Target, ParA domain protein: MKSFAISQQKGGVGKTTNTINIAGALAHRGHQVLAIDADPQGYLTNTLGFREAYQSDPPSLYDAIKTPHDHDAADLVVAHAEFDVLPANIDMFQLEQDLIASGRRPRQRFGDVLDQLQDYDYVLIDAPPSLGPINDNVLLAAEDIIIPVEADDSSVLAIEHLLNQIESLERGYDVDIRERAILISNVNYPLDNEQADAIAWFEDTFDGRAPVFEVRNRAAIKRSLGAGGSIFGEDAEETDMTTVYDDVAATLEEVEG

Starting nanobody, numbered sequentially along its chain: QWQLVESGGGLVQAGGSLRLSCTASGRSISNDNSGWYRQTAGNEREWVAFIFVNGDIAYADSVKGRFTISRDNAKNTVYLQMNSLKPEDTAVYYCARFVIDEDLGRYITYWGQGTPVTVSS

Structure prediction before any mutation:
Amino acid sequence: MKSFAISQQKGGVGKTTNTINIAGALAHRGHQVLAIDADPQGYLTNTLGFREAYQSDPPSLYDAIKTPHDHDAADLVVAHAEFDVLPANIDMFQLEQDLIASGRRPRQRFGDVLDQLQDYDYVLIDAPPSLGPINDNVLLAAEDIIIPVEADDSSVLAIEHLLNQIESLERGYDVDIRERAILISNVNYPLDNEQADAIAWFEDTFDGRAPVFEVRNRAAIKRSLGAGGSIFGEDAEETDMTTVYDDVAATLEEVEG
Amino acid sequence: QWQLVESGGGLVQAGGSLRLSCTASGRSISNDNSGWYRQTAGNEREWVAFIFVNGDIAYADSVKGRFTISRDNAKNTVYLQMNSLKPEDTAVYYCARFVIDEDLGRYITYWGQGTPVTVSS
């Protein structure tokens, strides 16, 4: 089983869109795929049509992270037409404070959750747009990351903060956390100077470390999300971005681990 | 610094109504997820009602149809209208804001000090 965190500090960089479409690409290639919504706002969960699970009474993913030995996370999984989903829950807004207050292994709970979910070829974890304890749990559990960005100066700054946090976790926990892909979202041609400079910066910084992909702005992507699925879904409109996400999936298949 | 101030709690007979208010000083609520929680002695806080940045609303099953959350962005105030109150609704009620702190890069929860609600049988 290969696990990937989709993680970035900045909101609005296509984190959830990329999670859904990468999961769709891997499922379309014939893999057993689980998408986990670790974001308290539950955008992945609600987009895929699981609002009832997001608002449900215990147990939920909140309980499974908070006390992983008291719950079977496999019981919380729901089936989507393309891949399985482990939904977020509204209780997860309290989870960061609860993890800080717990006193015991506050960043190592999500690993115990993943140990219960070994029936998948791929697990994709949609991390919160923050660098707090939930994101730390996701990074330490997955150890392989996909970094969504936009082609702008704020994304350059946000990725520097993420890389500093990764380095801190690697030293503190004696682990190796590896960048596996950089996805630059909402790219529109012709490029302006800010986009061109940011893209050049990402390509130079990750040269020899991780491939950089460009996801162009396409109405078909927004409409597939509005229909509750990926661009690989049976009823999805055709888009040239299926080739980009298929190439991302092929890159993830080559990860040894 | 900004603060959350709850008001409107007190003693009420079963079947009665109360309206709780939560006013934020020094911060607009229009960009925050806001919620009401309650806590009885010896138990963890439980969520009651949420209103999200986008205007979506969620209720706990125990209060659906009886409680209504709303907000007034001009007054920086979130309300909880509690109707058909039961003795089981007796608790300390807390308002909360869930904020992404861009300087720290994480979710931060801000709590009010709480307002006691007692529903007598």

Every structure and binding effect described here is a computational prediction, not a measurement.

## Mutant 1: G105I

Against the target, the G105I mutant is predicted to perform worse than the starting nanobody, which remains the current lead. G105 in CDR3 makes a backbone-to-backbone hydrogen bond with target L131. With isoleucine there, the binder cannot be placed reliably. A side chain that branches so close to the backbone may hinder that pairing.

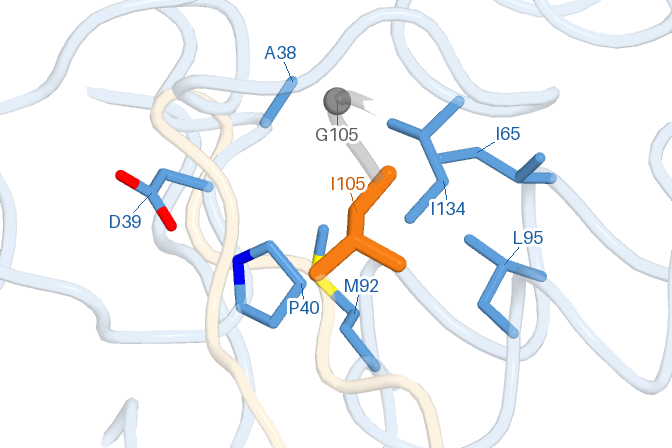
G105I laid onto the earlier pose, with the old residue in gray, the new one in orange, and target residues including D39, P40, M92 and L95 in blue. In every panel, a dashed line is a polar contact in that particular model; some don't hold up in repeat predictions, and the text doesn't count them.

## Mutant 2: I57S and Y107T

For the binder carrying I57S and Y107T, predicted association is disfavored relative to the current lead, and neither replacement is kept. I57 in CDR2 has no consistent target contact, whereas Y107 in CDR3 hydrogen bonds to target D39 and rests against P40, P128 and P129. The mutant has no dependable pose. Losing the ring against those prolines is a plausible cause, though I57S may contribute.

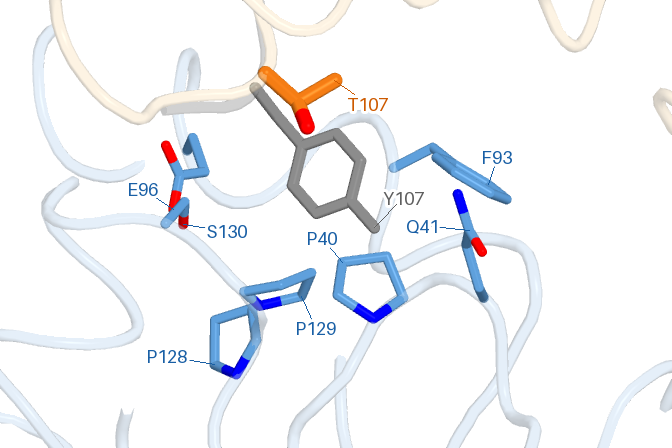
Y107T laid onto the earlier pose, near target P40, F93, P128 and P129.

## Mutant 3: N33D

N33D seems to hurt predicted binding, so the asparagine stays. N33 in CDR1 only grazes target Q41 and F93, and the aspartate version yields no trustworthy pose. Such light contacts explain little, but exchanging a hydrogen bond donor for a negative charge may suit this spot poorly.

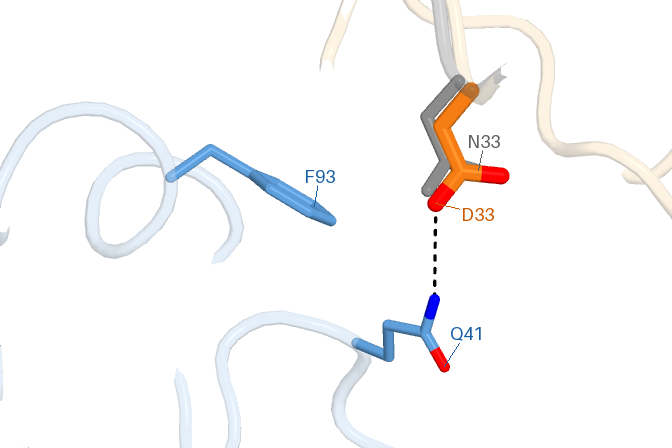
N33D beside target Q41 and F93.

## Mutant 4: A58F and G105L

Under A58F and G105L, the interface is expected to become stronger, and this mutant becomes the current lead. In CDR2, A58 touches only target Q55, while the phenylalanine ring spreads across N46, R51, Y54, Q55 and I90. In CDR3, L105 keeps the backbone hydrogen bond to target L131 and adds packing against L131 and H161. Leucine branches farther from the backbone than isoleucine, which may be why it is accommodated.

Elsewhere, binder N33 gains a hydrogen bond to target Q41, binder F52 meets the same glutamine, and binder I100 reaches target P129. The salt bridge from binder E44 to target K66 disappears, as does the backbone hydrogen bond from binder T109 to target Q97. The added packing presumably outweighs these losses, but neither replacement can be credited alone.

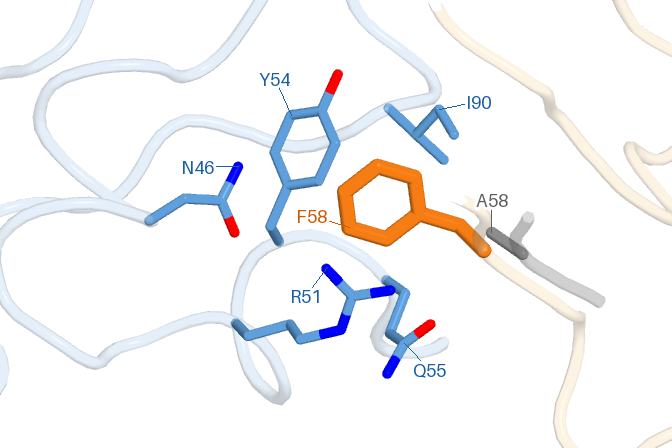
A58F among target N46, R51, Y54, Q55 and I90.

## Mutant 5: V53D

With V53D, computed affinity goes up, and the replacement joins the current lead. V53 in CDR2 has no lasting contact with the target, but aspartate hydrogen bonds to target Q41 and Y43. Their amide and hydroxyl groups are natural donors for a carboxylate, which probably makes it a better match than valine.

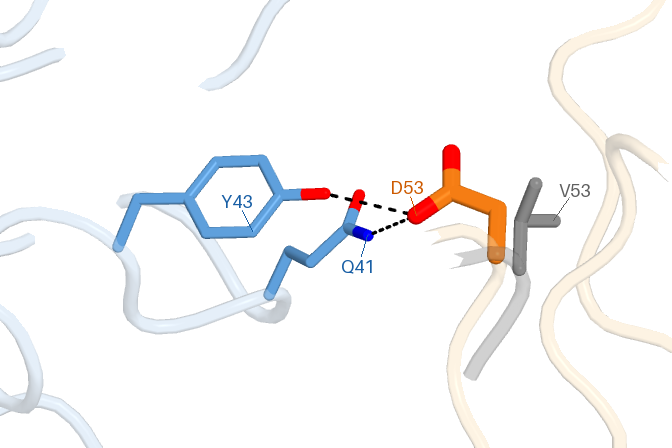
V53D beside target Q41 and Y43.

## Mutant 6: Y59E and I100T

The mutant with Y59E and I100T is modelled to perform worse than the current lead and is dropped. Position 59 in CDR2 just brushes target Q55 as either residue. In CDR3, I100 leans on target P129, a nonpolar contact that the smaller, more polar threonine does not sustain. Binder D53 also loses its bond to target Y43, and binder F58 its contact with target N46. Either replacement could be responsible.

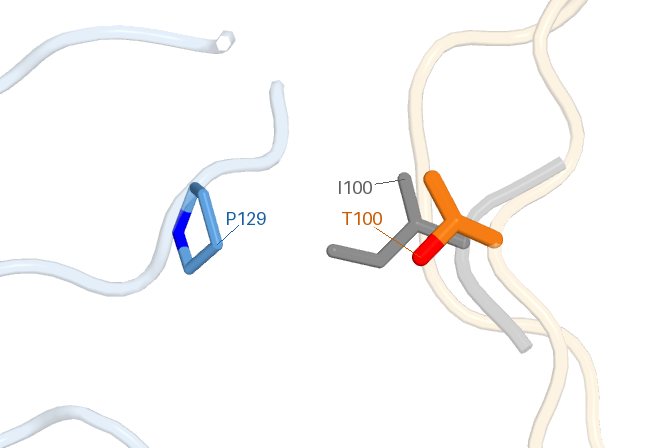
Binder I100T next to target P129.

## Mutant 7: R106Y

For the binder carrying R106Y, computed association is less favorable than for the current lead, so arginine is retained. R106 in CDR3 skims target E96, S130 and G132. Tyrosine settles against target G132 and the target's own I100, while binder D53 loses its bond to target Y43. The extra packing brings no net benefit, and the contacts do not clearly show why.

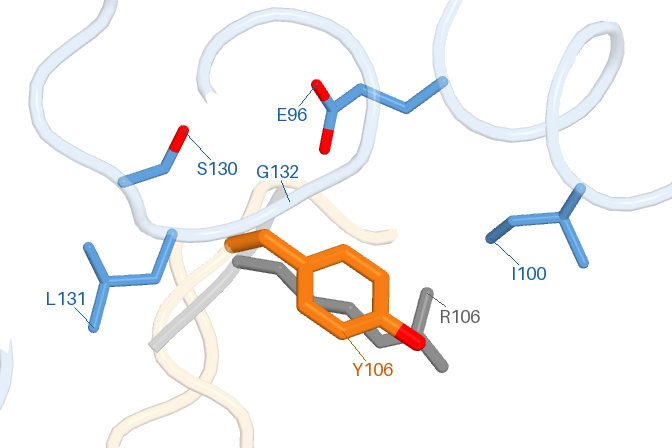
R106Y with target E96, I100, S130, L131 and G132.

## Mutant 8: Y107M

Y107M appears to help predicted binding and is carried forward. The CDR3 tyrosine hydrogen bonds to target D39 and lies against P40, E96 and P129. Methionine trades these contacts for packing on target F93. Nearby, binder I100 gains contact with target S130, and binder L105 with target Q9 and A158.

A flexible, sulfur-containing side chain suits an aromatic neighbor and may let the loop seat more closely. The tyrosine ring thus looks dispensable, and the threonine tried earlier may simply have lacked nonpolar reach.

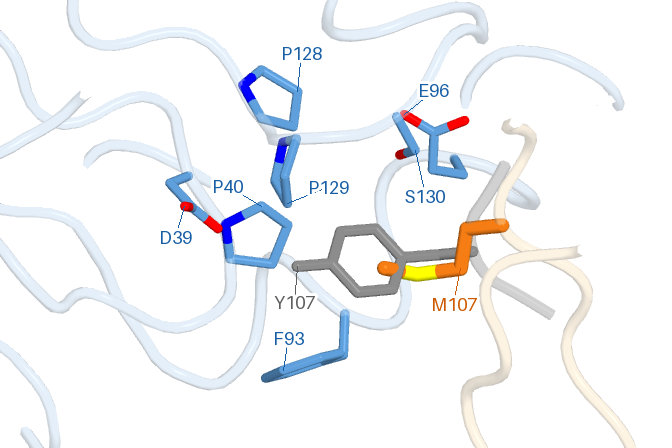
Y107M amid target D39, P40, F93, E96 and P129.

## Mutant 9: F52L and D103E

Under F52L and D103E, the modelled interface becomes stronger, and both enter the current lead. F52 in CDR2 contacts target Q41, Y54 and F93, of which leucine keeps only F93. Position 103 in CDR3 is at the edge of contact with target H161 before and after. Meanwhile, binder N33 gains packing against target Q41, and binder N54 against target Y43. The smaller leucine may give these neighbors room to approach, but its effect cannot be separated from that of D103E.

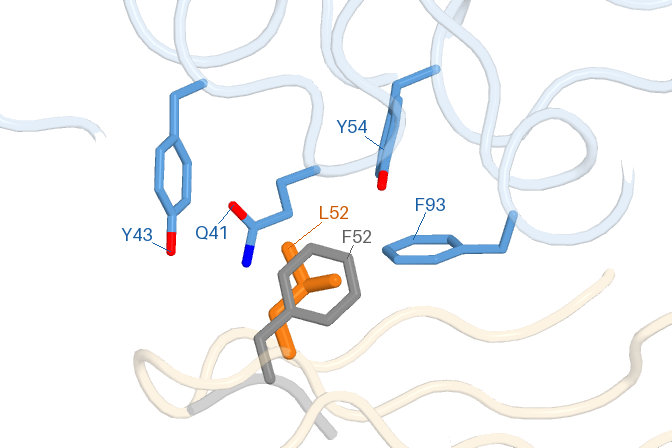
F52L with target Q41, Y43, Y54 and F93.

## Mutant 10: D53T and L105S

With D53T and L105S, predicted affinity is about flat, and the current lead is unchanged. T53 in CDR2 keeps the hydrogen bond to target Y43 but not the one to Q41. S105 in CDR3 preserves the backbone bond to target L131 and the packing on Q9 and L131, and now meets H161 through a hydrogen bond. Binder M107 picks up target F93 as binder I100 leaves target S130. Small polar residues seem tolerable at both positions, although opposing effects could be cancelling.

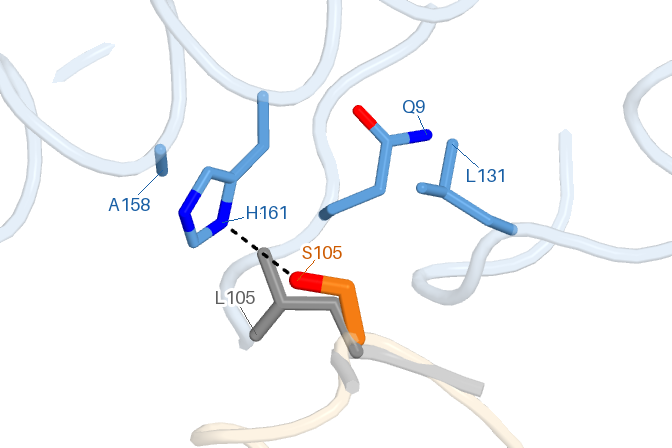
L105S with target Q9, L131, A158 and H161.

## Mutant 11: Y59F

Against the target, Y59F is predicted to perform on par with the current lead and is not adopted. Either ring at this CDR2 position makes only glancing contact with target Q55, which suggests that the hydroxyl contributes little.

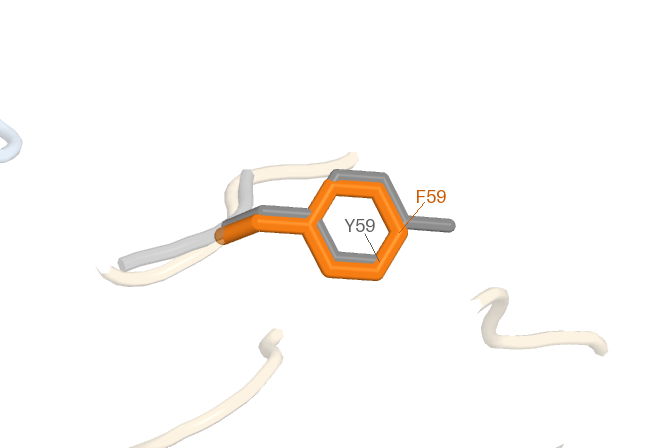
Y59F, with no target residue close enough to be drawn.

## Mutant 12: N54S

For the binder carrying N54S, expected association roughly matches the current lead, which keeps its asparagine. N54 in CDR2 rests on target Y43, while the shorter serine finds no regular partner. The hydrogen bonds from binder N33 to target Q41 and from binder D53 to target Q41 and Y43 vanish, and binder M107 gains contact with target F93. Either that packing compensates, or these bonds matter less than V53D suggested.

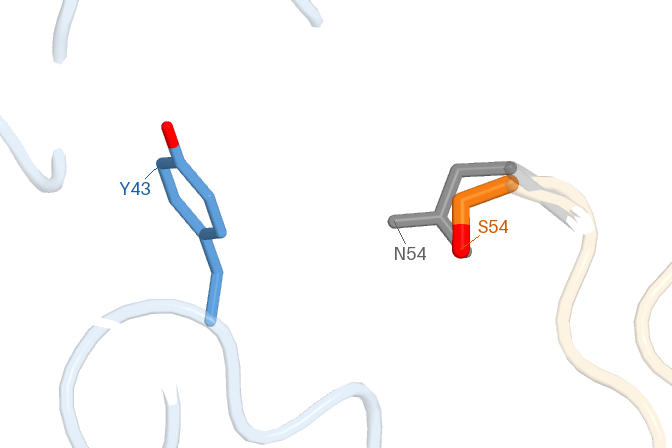
N54S beside target Y43.

## Mutant 13: T109L

T109L seems to hurt modelled binding and is set aside. Both threonine and leucine at this CDR3 position lie against target Q97. Along the loop, however, binder I100 loses target S130 and binder M107 loses target E96. The bulkier side chain may nudge CDR3 out of place.

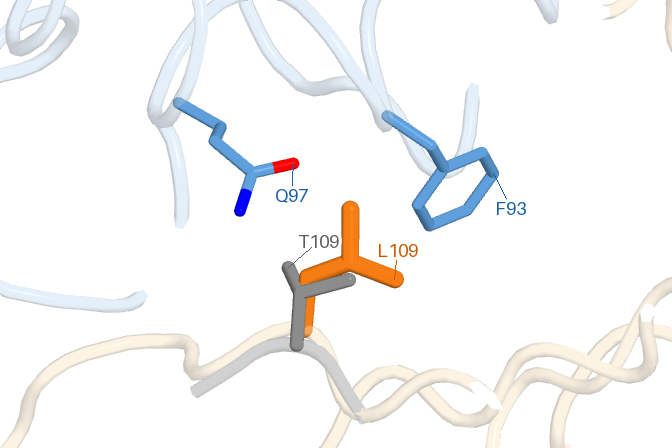
T109L near target F93 and Q97.

## Mutant 14: I57E and R106T

Under I57E and R106T, the predicted interface becomes neither stronger nor weaker, and the current lead stands. Position 57 in CDR2 hydrogen bonds to target R51 through its backbone, which glutamate does just as isoleucine does. In CDR3, threonine takes over arginine's packing on target L131. The preserved contacts fit the neutral outcome.

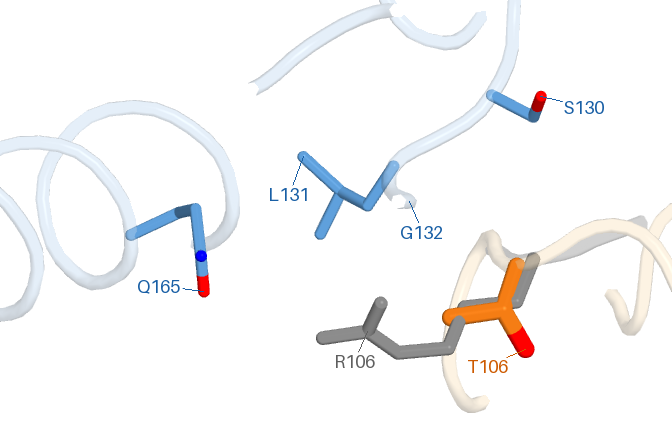
R106T with target S130, L131, G132 and Q165.

## Mutant 15: L52F and M107K

With L52F and M107K, computed affinity falls far below the current lead, and both are discarded. Phenylalanine at CDR2 position 52 recovers its contacts with target Q41 and Y54 alongside F93. K107 in CDR3 still packs against target E96, and adds a hydrogen bond to the backbone of target F93 and a backbone-to-backbone bond with target L131. Packing is lost between binder N33 and target Q41, binder L105 and target L131, and binder T109 and target Q97.

Burying a charge where methionine sat may cost more than the new bonds return. L52F also reverses part of an earlier favorable pair, so lysine cannot take all the blame.

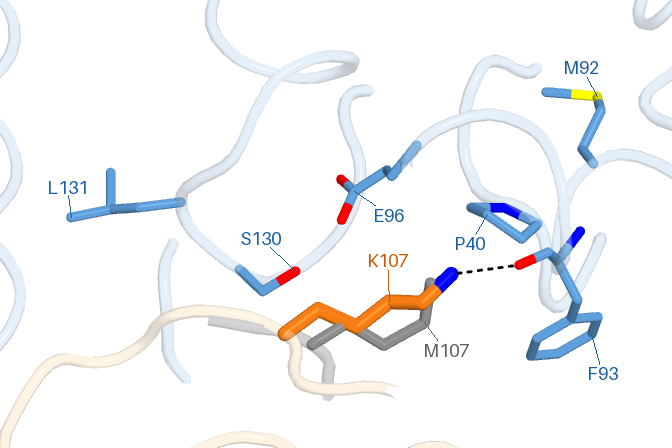
M107K among target P40, M92, F93, E96, S130 and L131.

## Mutant 16: R106L and T109G

The mutant with R106L and T109G is predicted to perform far worse than the current lead and is not kept. Within CDR3, position 106 shifts from target L131 to G132, and G109, lacking a side chain, scarcely reaches target Q97. Binder Y37 also loses target Q94, binder D53 its bond to target Q41, and binder I100 its contact with target S130. Glycine may loosen the loop, and the shift toward target G132 echoes R106Y, but neither effect is isolated.

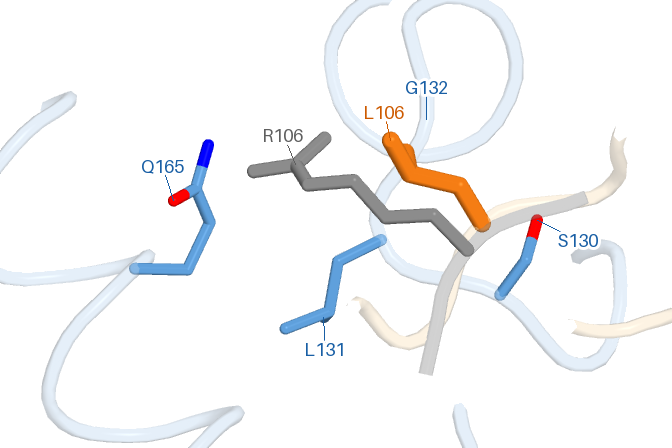
R106L with target S130, L131, G132 and Q165.

## The final lead

The best design is mutant 9, which carries F52L, V53D, A58F, D103E, G105L and Y107M. It is predicted to bind far better than the starting nanobody, and its interface is modelled with confidence.

Final sequence: QWQLVESGGGLVQAGGSLRLSCTASGRSISNDNSGWYRQTAGNEREWVAFILDNGDIFYADSVKGRFTISRDNAKNTVYLQMNSLKPEDTAVYYCARFVIDEELLRMITYWGQGTPVTVSS

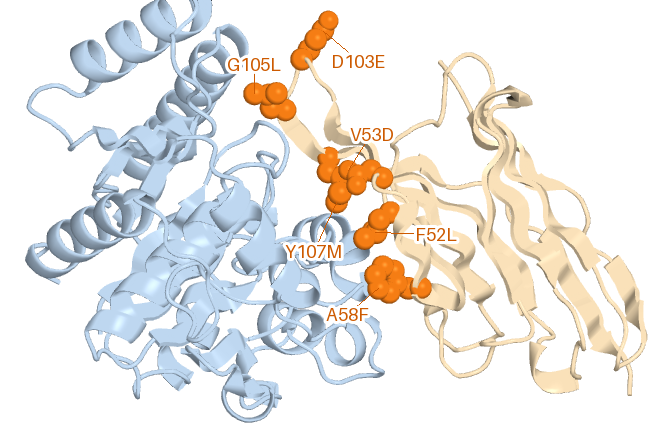
The whole final complex, with the target in pale blue, the binder in pale orange, and side chains that differ from the start as orange spheres.

## What the target wants

The predictions favor nonpolar cover for target I90 and F93, supplied by binder W47, F50, L52, F58 and F98. The ring at 58 also spans target R51, Y54 and Q55, although F58 and L52 each arrive as half of a pair. Next to this patch, target Q41 and Y43 suit polar partners, with asparagine preferred to aspartate at binder position 33 and aspartate preferred to valine at 53. Framework Y37 and W111 add contacts to target Q94 and Q97, respectively.

In CDR3, the models favor keeping the backbone bond from position 105 to target L131, which leucine and serine both allow. They also favor flexible, uncharged methionine at 107, isoleucine at 100 against target P129 and S130, and threonine at 109 against target Q97. Arginine and threonine at 106 both stay on target L131.

Single replacements that the predictions advise against are isoleucine at 105, aspartate at 33, tyrosine at 106 and leucine at 109. Threonine or lysine at 107, threonine at 100, leucine at 106 and glycine at 109 also look unfavorable, though only on the evidence of paired replacements.